The target was an SMI1/KNR4 family protein from Pasteurellaceae.

Target sequence: MQTKFNLYPKEQLPKNFKFPQSYIDLSSNMEKINELEYFPWWFEDPDYENSEIEDSVYLYSKAIEKLTGVADLISFARDGDWAACFKLTDYSGNPRVYVHDLGNEANKYECKDFDEWLAEEIKRAKEH

Starting minibinder sequence: HYRYSSNTPNARELRAAIVRSKRLSEEGDKAEVERILEPFLAKFQALGDNYLVVLTKIVLVAYA

Computed backbone of the complex, before any changes:
């Protein structure tokens, strides 16, 4: 069972971009997720430089602009073809979440922030 | 371990091609990456396997 996930390296992010604190906190302790019977999203493996591209969350970010037409997205979680993303130009420290189905560009939505996305996905997982 | 649930013969063939394509890309042979993967893309599009279509496109962007 995965207990942690890697944050994208700060050297590779825009200087003013900051992950939300709740995402950082989850990255070091995934207990909130791991206590669920079912949670379909996965986060970046601790060894992502050695991860298979199929399983990588961050390597999928390279294709997101080509598949969605939206620039500056980095995915932070995946559920199959679905990617939940931050926009790297959002410097608020609590970026809006953009959710895309990479297999069907019409399937997309937004959440106000990471906390709203996570709460909604936990709620959906409990109703599964 | 793979996080995707798909372990079909098609998925396994694509995964083998991905391994080859990664090495070809590291060697600078991006034309060969395209040659290897474009038939997979065409096949999965014809089958309607959106998961393998998306994965093939992502590998093409990453390695070619």
């Amino acid at each position: 069972m995965q207990t942690k996930f890697n944050l994208y390296p700060k050297e590779q992010l825009p200087k003013n971009f900051k992950f939300p604190q709740s995402y950082i906190d989850l990255s070091s302790n995934m207990e909130k997720i791991n206590e669920l019977e079912y949670f379909p999203w996965w986060f970046e493996d601790p060894d992502y430089e050695n991860s298979e591209i199929e399983d990588s969350v961050y390597l999928y970010s390279k294709a997101i602009e080509k598949l969605t037409g939206v620039a500056d997205l980095i995915s932070f979680a995946r559920d199959g073809d679905w990617a939940a993303c931050f926009k790297l130009t959002d410097y608020s420290g609590n970026p809006r979440v953009y959710v895309h189905d990479l297999g069907n560009e019409a399937n997309k939505y937004e959440c106000k922030d990471f906390d709203e996305w996570l709460a909604e996905e936990i709620k959906r997982a409990k109703e599964h | 371990h793979y996080r995707y649930s798909s372990n079909t013969p098609n998925a396994r063939e694509l995964r083998a091609a991905i391994v080859r394509s990664k090495r070809l890309s590291e060697e600078g042979d991006k034309a060969e990456v395209e040659r290897i993967l474009e038939p997979f893309l065409a096949k999965f599009q014809a089958l309607g396997d959106n998961y393998l279509v998306v994965l093939t496109k992502i590998v093409l962007v990453a390695y070619a």

All complexes were modeled, and every binding outcome was a prediction drawn from them rather than a measurement.

Trial 1. Under V54R, predicted affinity for the target went down. Val54, in the binder's third helix, had packed against target Asp81 and Leu102, whereas the arginine variant could not be placed reliably. Although Asp81 offered an opposite charge, the site probably suited a compact nonpolar side chain better. The starting design remained the current lead.

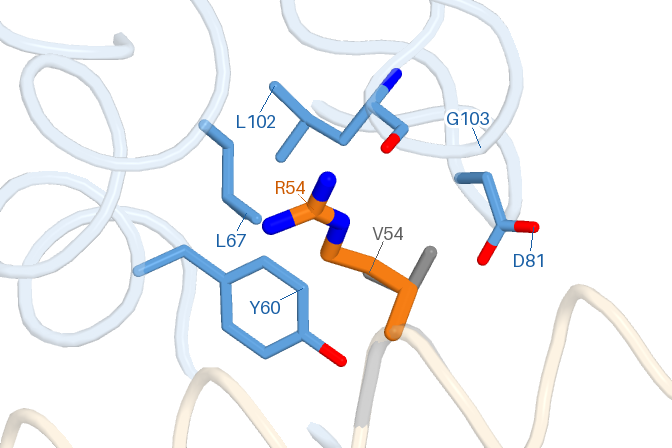
V54R overlaid on the earlier pose, with the old side chain gray, the new one orange, and target residues including Tyr60, Asp81 and Leu102 blue. Here and below, any dashes link polar atoms that lie close in one sampled model; the description keeps to bonds found in a majority of the models.

Trial 2. The substitution was Y2F, and the computed verdict was stabilizing for binding. Binder loop residue Tyr2 had only grazed target Asp55, and phenylalanine, which lacks the hydroxyl, made no persistent contact. The contacts did not explain the gain. Y2F was carried forward.

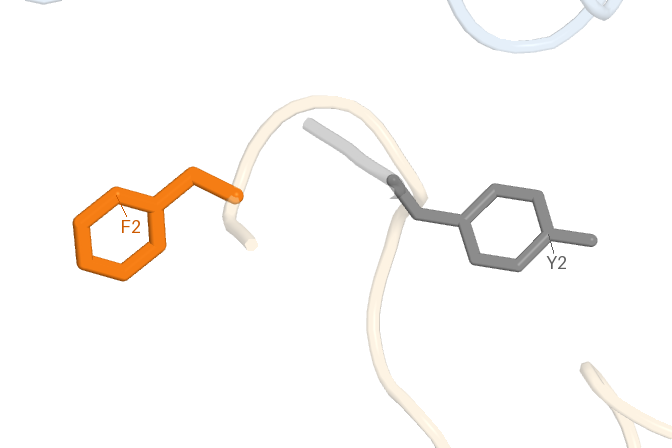
Y2F with the old binder overlaid on the new pose, and no target residue near enough to draw.

Trial 3. R3M reduced modeled target engagement relative to the current lead. Binder loop residue Arg3 had hydrogen-bonded to target Gln2, rested against Trp42 and Asp55, and formed a salt bridge with Asp45. Methionine gave no dependable binding geometry, plausibly because it lacked the charge and hydrogen-bond donors suited to this acidic patch. Arg3 was kept.

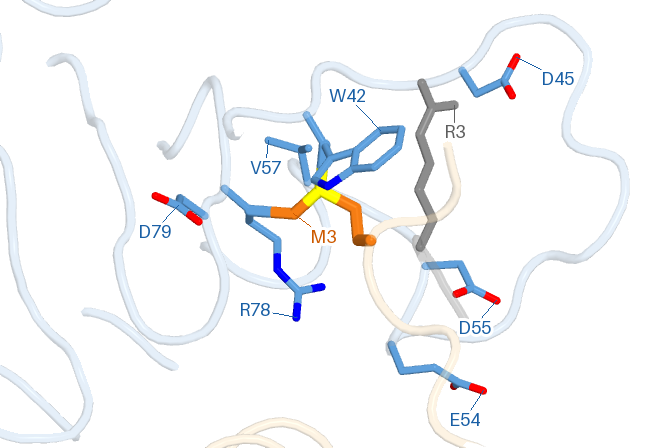
R3M beside target residues including Trp42, Asp45 and Asp55.

Trial 4. With I58V, predicted affinity rose sharply. Ile58, in the binder's third helix, had contacted target Ile53, Tyr60, Ala63 and Leu67. Valine, one carbon smaller, let go of Leu67 and kept the others. The shorter side chain may have let the helix settle more comfortably against this hydrophobic surface. I58V joined Y2F in the current lead.

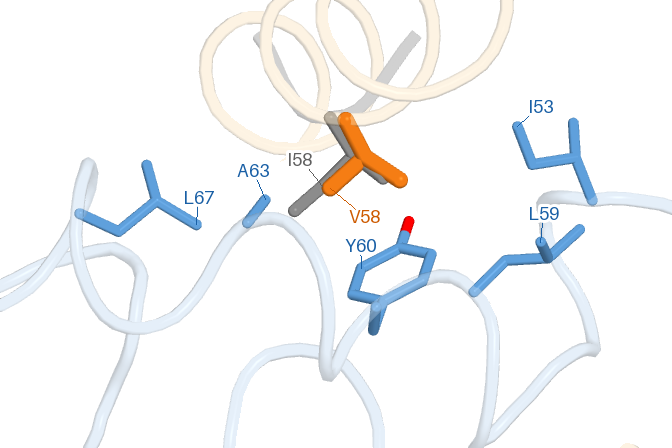
I58V among target Ile53, Leu59, Tyr60, Ala63 and Leu67.

Trial 5. For R15K, the prediction was destabilizing for binding. Arg15, in the binder's first helix, had formed a salt bridge with target Glu54, and lysine preserved it. Elsewhere, binder Ile18 gained packing against target Ile53, while binder Tyr51 lost its packing against Glu54. Positive charge alone was apparently insufficient, and arginine's reach or broad guanidinium group may have mattered. Arg15 stayed.

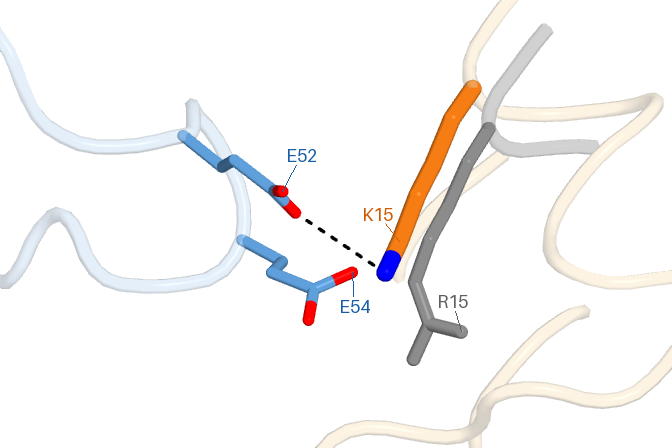
R15K near target Glu52 and Glu54.

Trial 6. V58E left modeled engagement far below that of the current lead. Binder Val58 had sat against target Ile53, Tyr60 and Ala63, but the glutamate variant found no convincing placement. Burying a carboxylate among these largely nonpolar residues probably cost too much. The substitution was dropped.

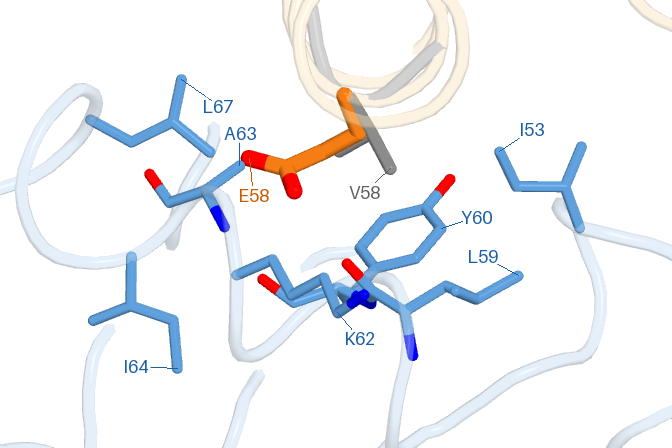
V58E overlaid on the earlier pose, near target Ile53, Tyr60 and Ala63.

Trial 7. Under I18Y and N50W together, predicted affinity fell steeply. Ile18, in the binder's first helix, had just brushed target Ile53. Asn50, in its third helix, had lain against target Gly103 and hydrogen-bonded to that residue's backbone. With both aromatics present, the complex was uncertain. Either could have crowded the interface, but their effects could not be separated, and neither was kept.

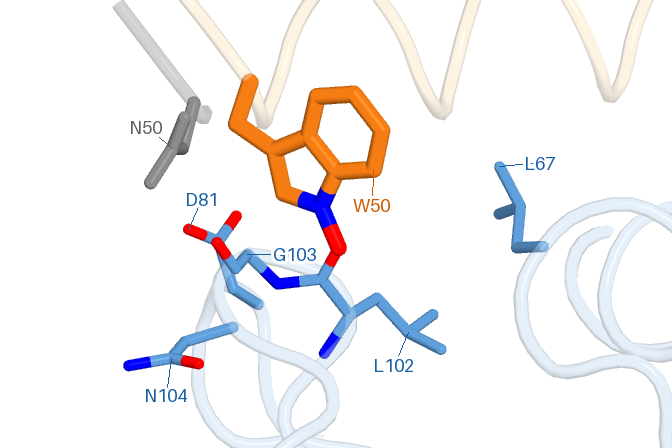
N50W near target Asp81, Leu102, Gly103 and Asn104.

Trial 8. The substitution was L55H, and the computed verdict was strongly destabilizing for binding. Leu55, in the binder's third helix, had packed against target Glu54 and Tyr60, and no trustworthy pose emerged with histidine. A rigid, polar ring was probably a poor replacement for leucine's aliphatic surface. Leu55 was retained.

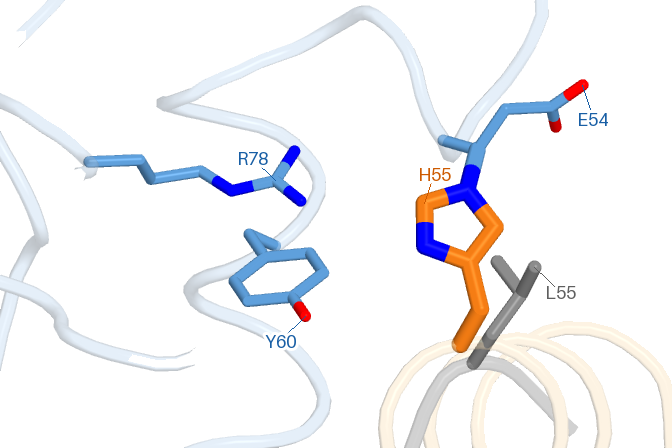
L55H beside target Glu54, Tyr60 and Arg78.

Trial 9. Combining V58R and V61K greatly reduced modeled engagement. Along the binder's third helix, Val58 had touched target Ile53, Tyr60 and Ala63, while Val61 had touched target Lys62, Ala63 and Lys66. The variant had no well-defined bound position. Charge burial at position 58 and repulsion between binder Lys61 and the target's lysines were both plausible, but this trial isolated neither. The current lead was unchanged.

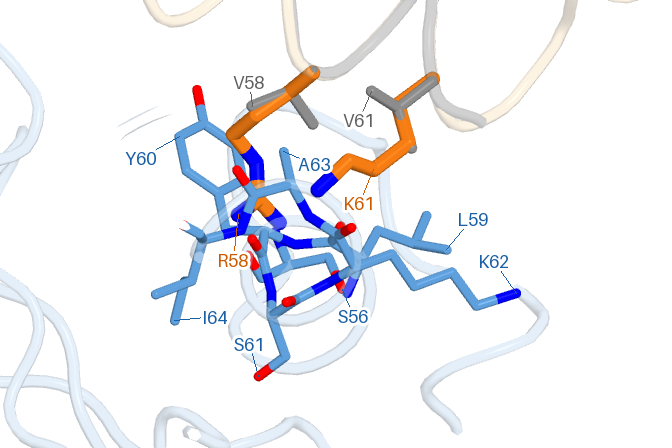
V58R and V61K overlaid on the earlier pose, near target Tyr60, Lys62 and Ala63.

Trial 10. Under V58R alone, predicted affinity dropped sharply. Binder Val58's packing against target Ile53, Tyr60 and Ala63 again gave way to an uncertain complex. Arginine was thus sufficient for a large loss, leaving the effect of V61K unknown. Taken with V58E, this suggested that the site tolerated neither charge. Val58 stayed.

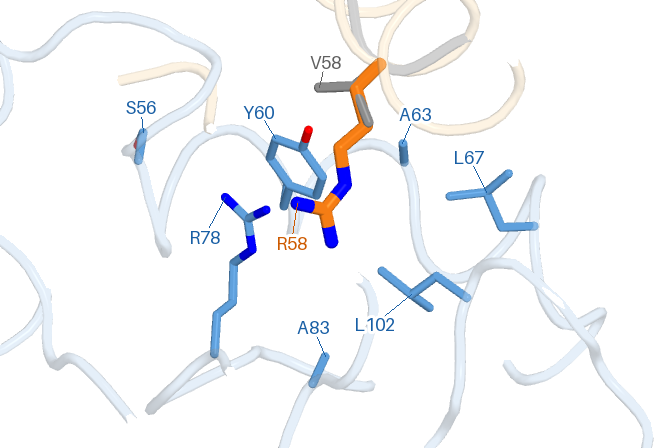
V58R overlaid on the earlier pose, near target Tyr60, Leu67 and Arg78.

Trial 11. For H1F with V54M, the prediction was strongly destabilizing for binding. Binder loop residue His1 had made no lasting contact, while binder Val54 had nestled against target Tyr60, Asp81 and Leu102. The variant could not be positioned with confidence. The longer side chain at position 54 seemed the likelier cause, given V54R, but H1F could not be excluded. Both were discarded.

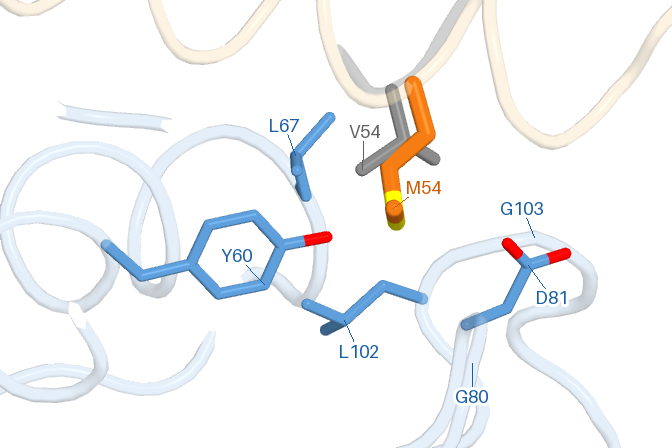
V54M among target residues including Tyr60, Asp81 and Leu102.

Trial 12. V58L greatly reduced modeled engagement relative to the current lead. Binder Val58 had fitted against target Ile53, Tyr60 and Ala63, whereas leucine yielded no reliable arrangement despite being hydrophobic. Valine and isoleucine both branch next to the backbone, and leucine branches one carbon farther out, so shape as well as size appeared to matter. Valine was kept.

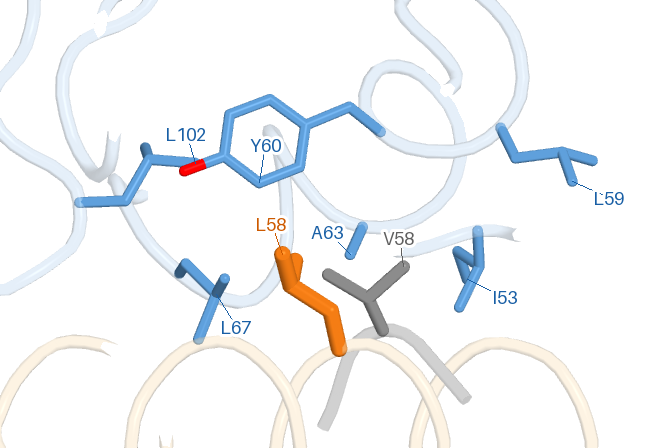
V58L near target Ile53, Tyr60, Ala63 and Leu67.

Trial 13. Under N50S and A62V, predicted affinity went up. Both lay in the binder's third helix. Ser50 traded asparagine's contacts with target Gly103 for a hydrogen bond to target Asp81. Val62 packed against target Ile53 and Leu59, where alanine had scarcely reached Ile53. Binder Tyr51 also gained packing against target Gly80 and a backbone hydrogen bond to Asp81, while binder Val58 lost contact with Ile53. The new polar bonds, the fuller hydrophobic packing or both could have been responsible. Both substitutions entered the current lead.

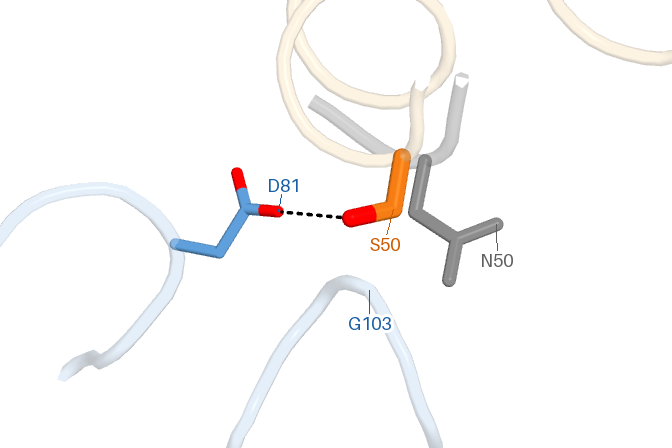
N50S beside target Asp81 and Gly103.

Trial 14. The substitutions were F2S and V59N, and the computed verdict was strongly destabilizing for binding. Binder Phe2, which by then packed against target Glu54, gave way to a serine that hydrogen-bonded to it. In the binder's third helix, Asn59 still touched target Ile53, as valine had, but offered a polar amide to a nonpolar partner. Binder Ser50 and Tyr51 lost their hydrogen bonds to target Asp81, and Tyr51 also parted from target Gly80. The polarity mismatch may have unsettled the helix, though neither substitution was tested alone. Neither was carried forward.

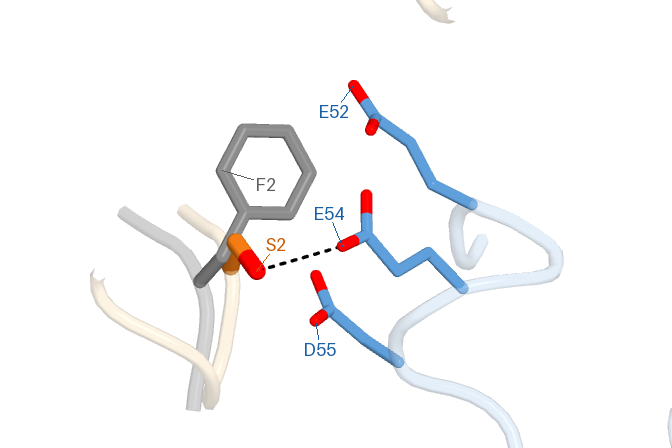
F2S near target Glu52, Glu54 and Asp55.

Trial 15. L55F lowered modeled engagement relative to the current lead. Binder Phe55 kept leucine's contact with target Glu54 but exchanged Tyr60 for Ile53. Binder Tyr4 gained contact with Glu54, yet it and binder Tyr51 both lost target Gly80, and binder Arg3 lost target Trp42. The larger ring seemed to fit only at the expense of packing elsewhere. Leu55 stayed.

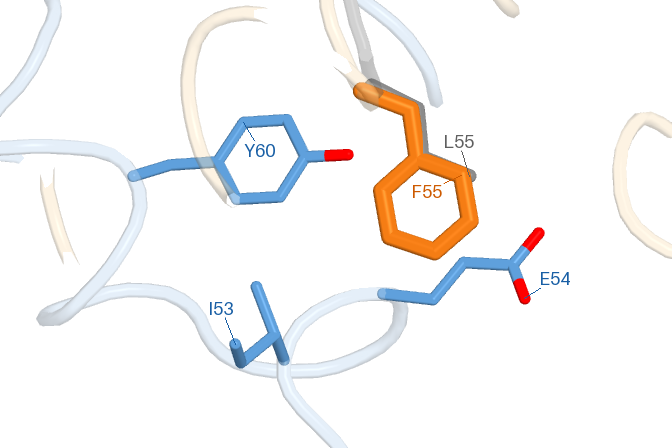
L55F beside target Ile53, Glu54 and Tyr60.

Trial 16. With L55R, predicted affinity fell steeply. Binder Arg55 gave up leucine's packing against target Glu54, kept contact with Tyr60, and added a hydrogen bond to Tyr60 and a salt bridge with Asp81. However, it also came close to the positive charge of target Arg78. Binder Arg15, Val58 and Val62 gained packing, but binder Ser50 and Tyr51 lost hydrogen bonds to target Asp81 and Glu54, respectively, and binder Tyr4 left target Gly80. Repulsion and disrupted bonding probably outweighed the new contacts. The substitution was dropped.

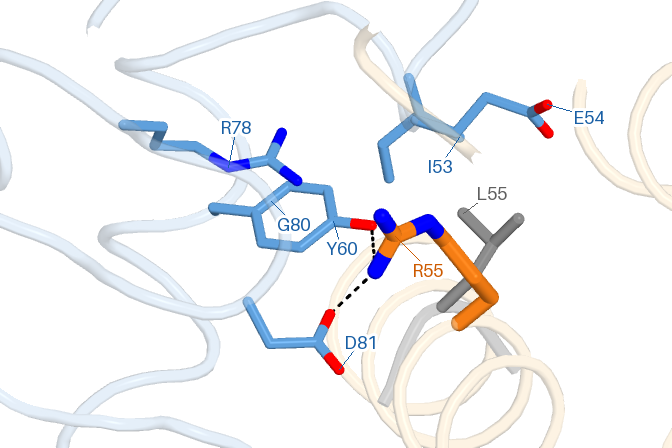
L55R among target residues including Tyr60, Arg78 and Asp81.

Trial 17. For F2H, the prediction was roughly neutral for binding. Binder His2 preserved phenylalanine's packing against target Glu54 and added hydrogen bonds to Glu52 and Glu54, while binder Tyr4 gained contact with target Trp42. The new bonds may have done little more than replace bonds to water. The current lead kept Phe2.

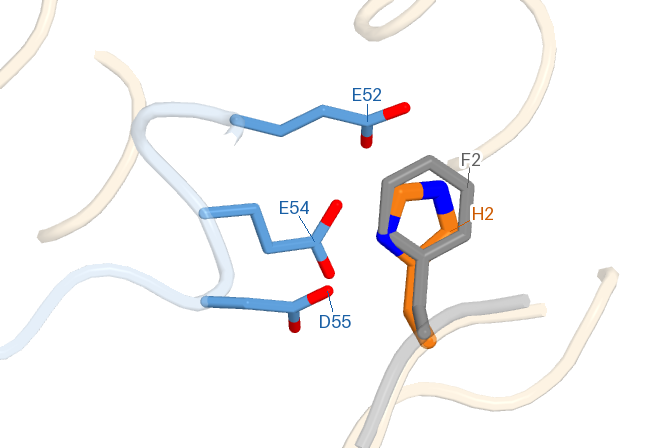
F2H near target Glu52, Glu54 and Asp55.

The best design overall came from trial 13 and carried Y2F, N50S, I58V and A62V. Its interface was modeled with confidence, and its predicted binding was far better than that of the starting design.

Final sequence: HFRYSSNTPNARELRAAIVRSKRLSEEGDKAEVERILEPFLAKFQALGDSYLVVLTKVVLVVYA

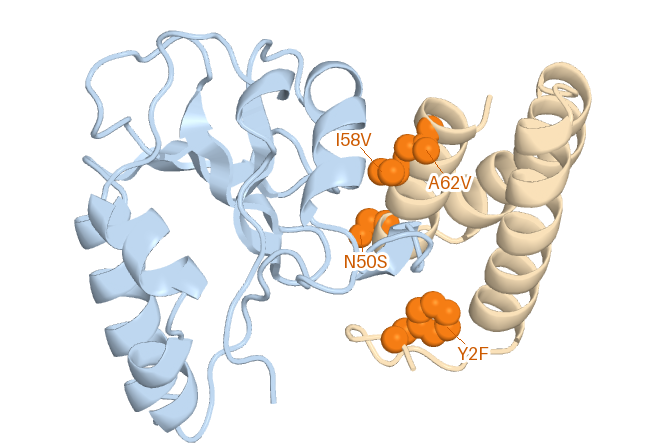
The whole final complex, with the target pale blue, the binder pale orange, and the side chains changed by Y2F, N50S, I58V and A62V as orange spheres.

Against this target, the predictions favored a binder whose third helix presented compact aliphatic side chains to target Ile53, Leu59, Tyr60, Ala63 and Leu102. The clearest preferences were for valine at binder position 58, leucine at 55 and valine at 54. Binder Val59, Val61 and Val62 extended that face, although those positions were changed only in paired substitutions. Binder Lys57 and Tyr63 also packed against the target but were never varied.

Around this core, the models favored arginine at binder position 3, against target Trp42 and Asp55, and at position 15, paired with target Glu54. Binder Ser50 and Tyr51 supplied hydrogen bonds to target Asp81, with Tyr51 also bonding to Glu54, though their separate contributions were untested. Phenylalanine and histidine served about equally at binder position 2. The predictions argued against replacing those arginines, against extra bulk or different branching at position 58, and against charged, polar or oversized side chains at positions 54, 55 and 58, even when a new salt bridge was within reach.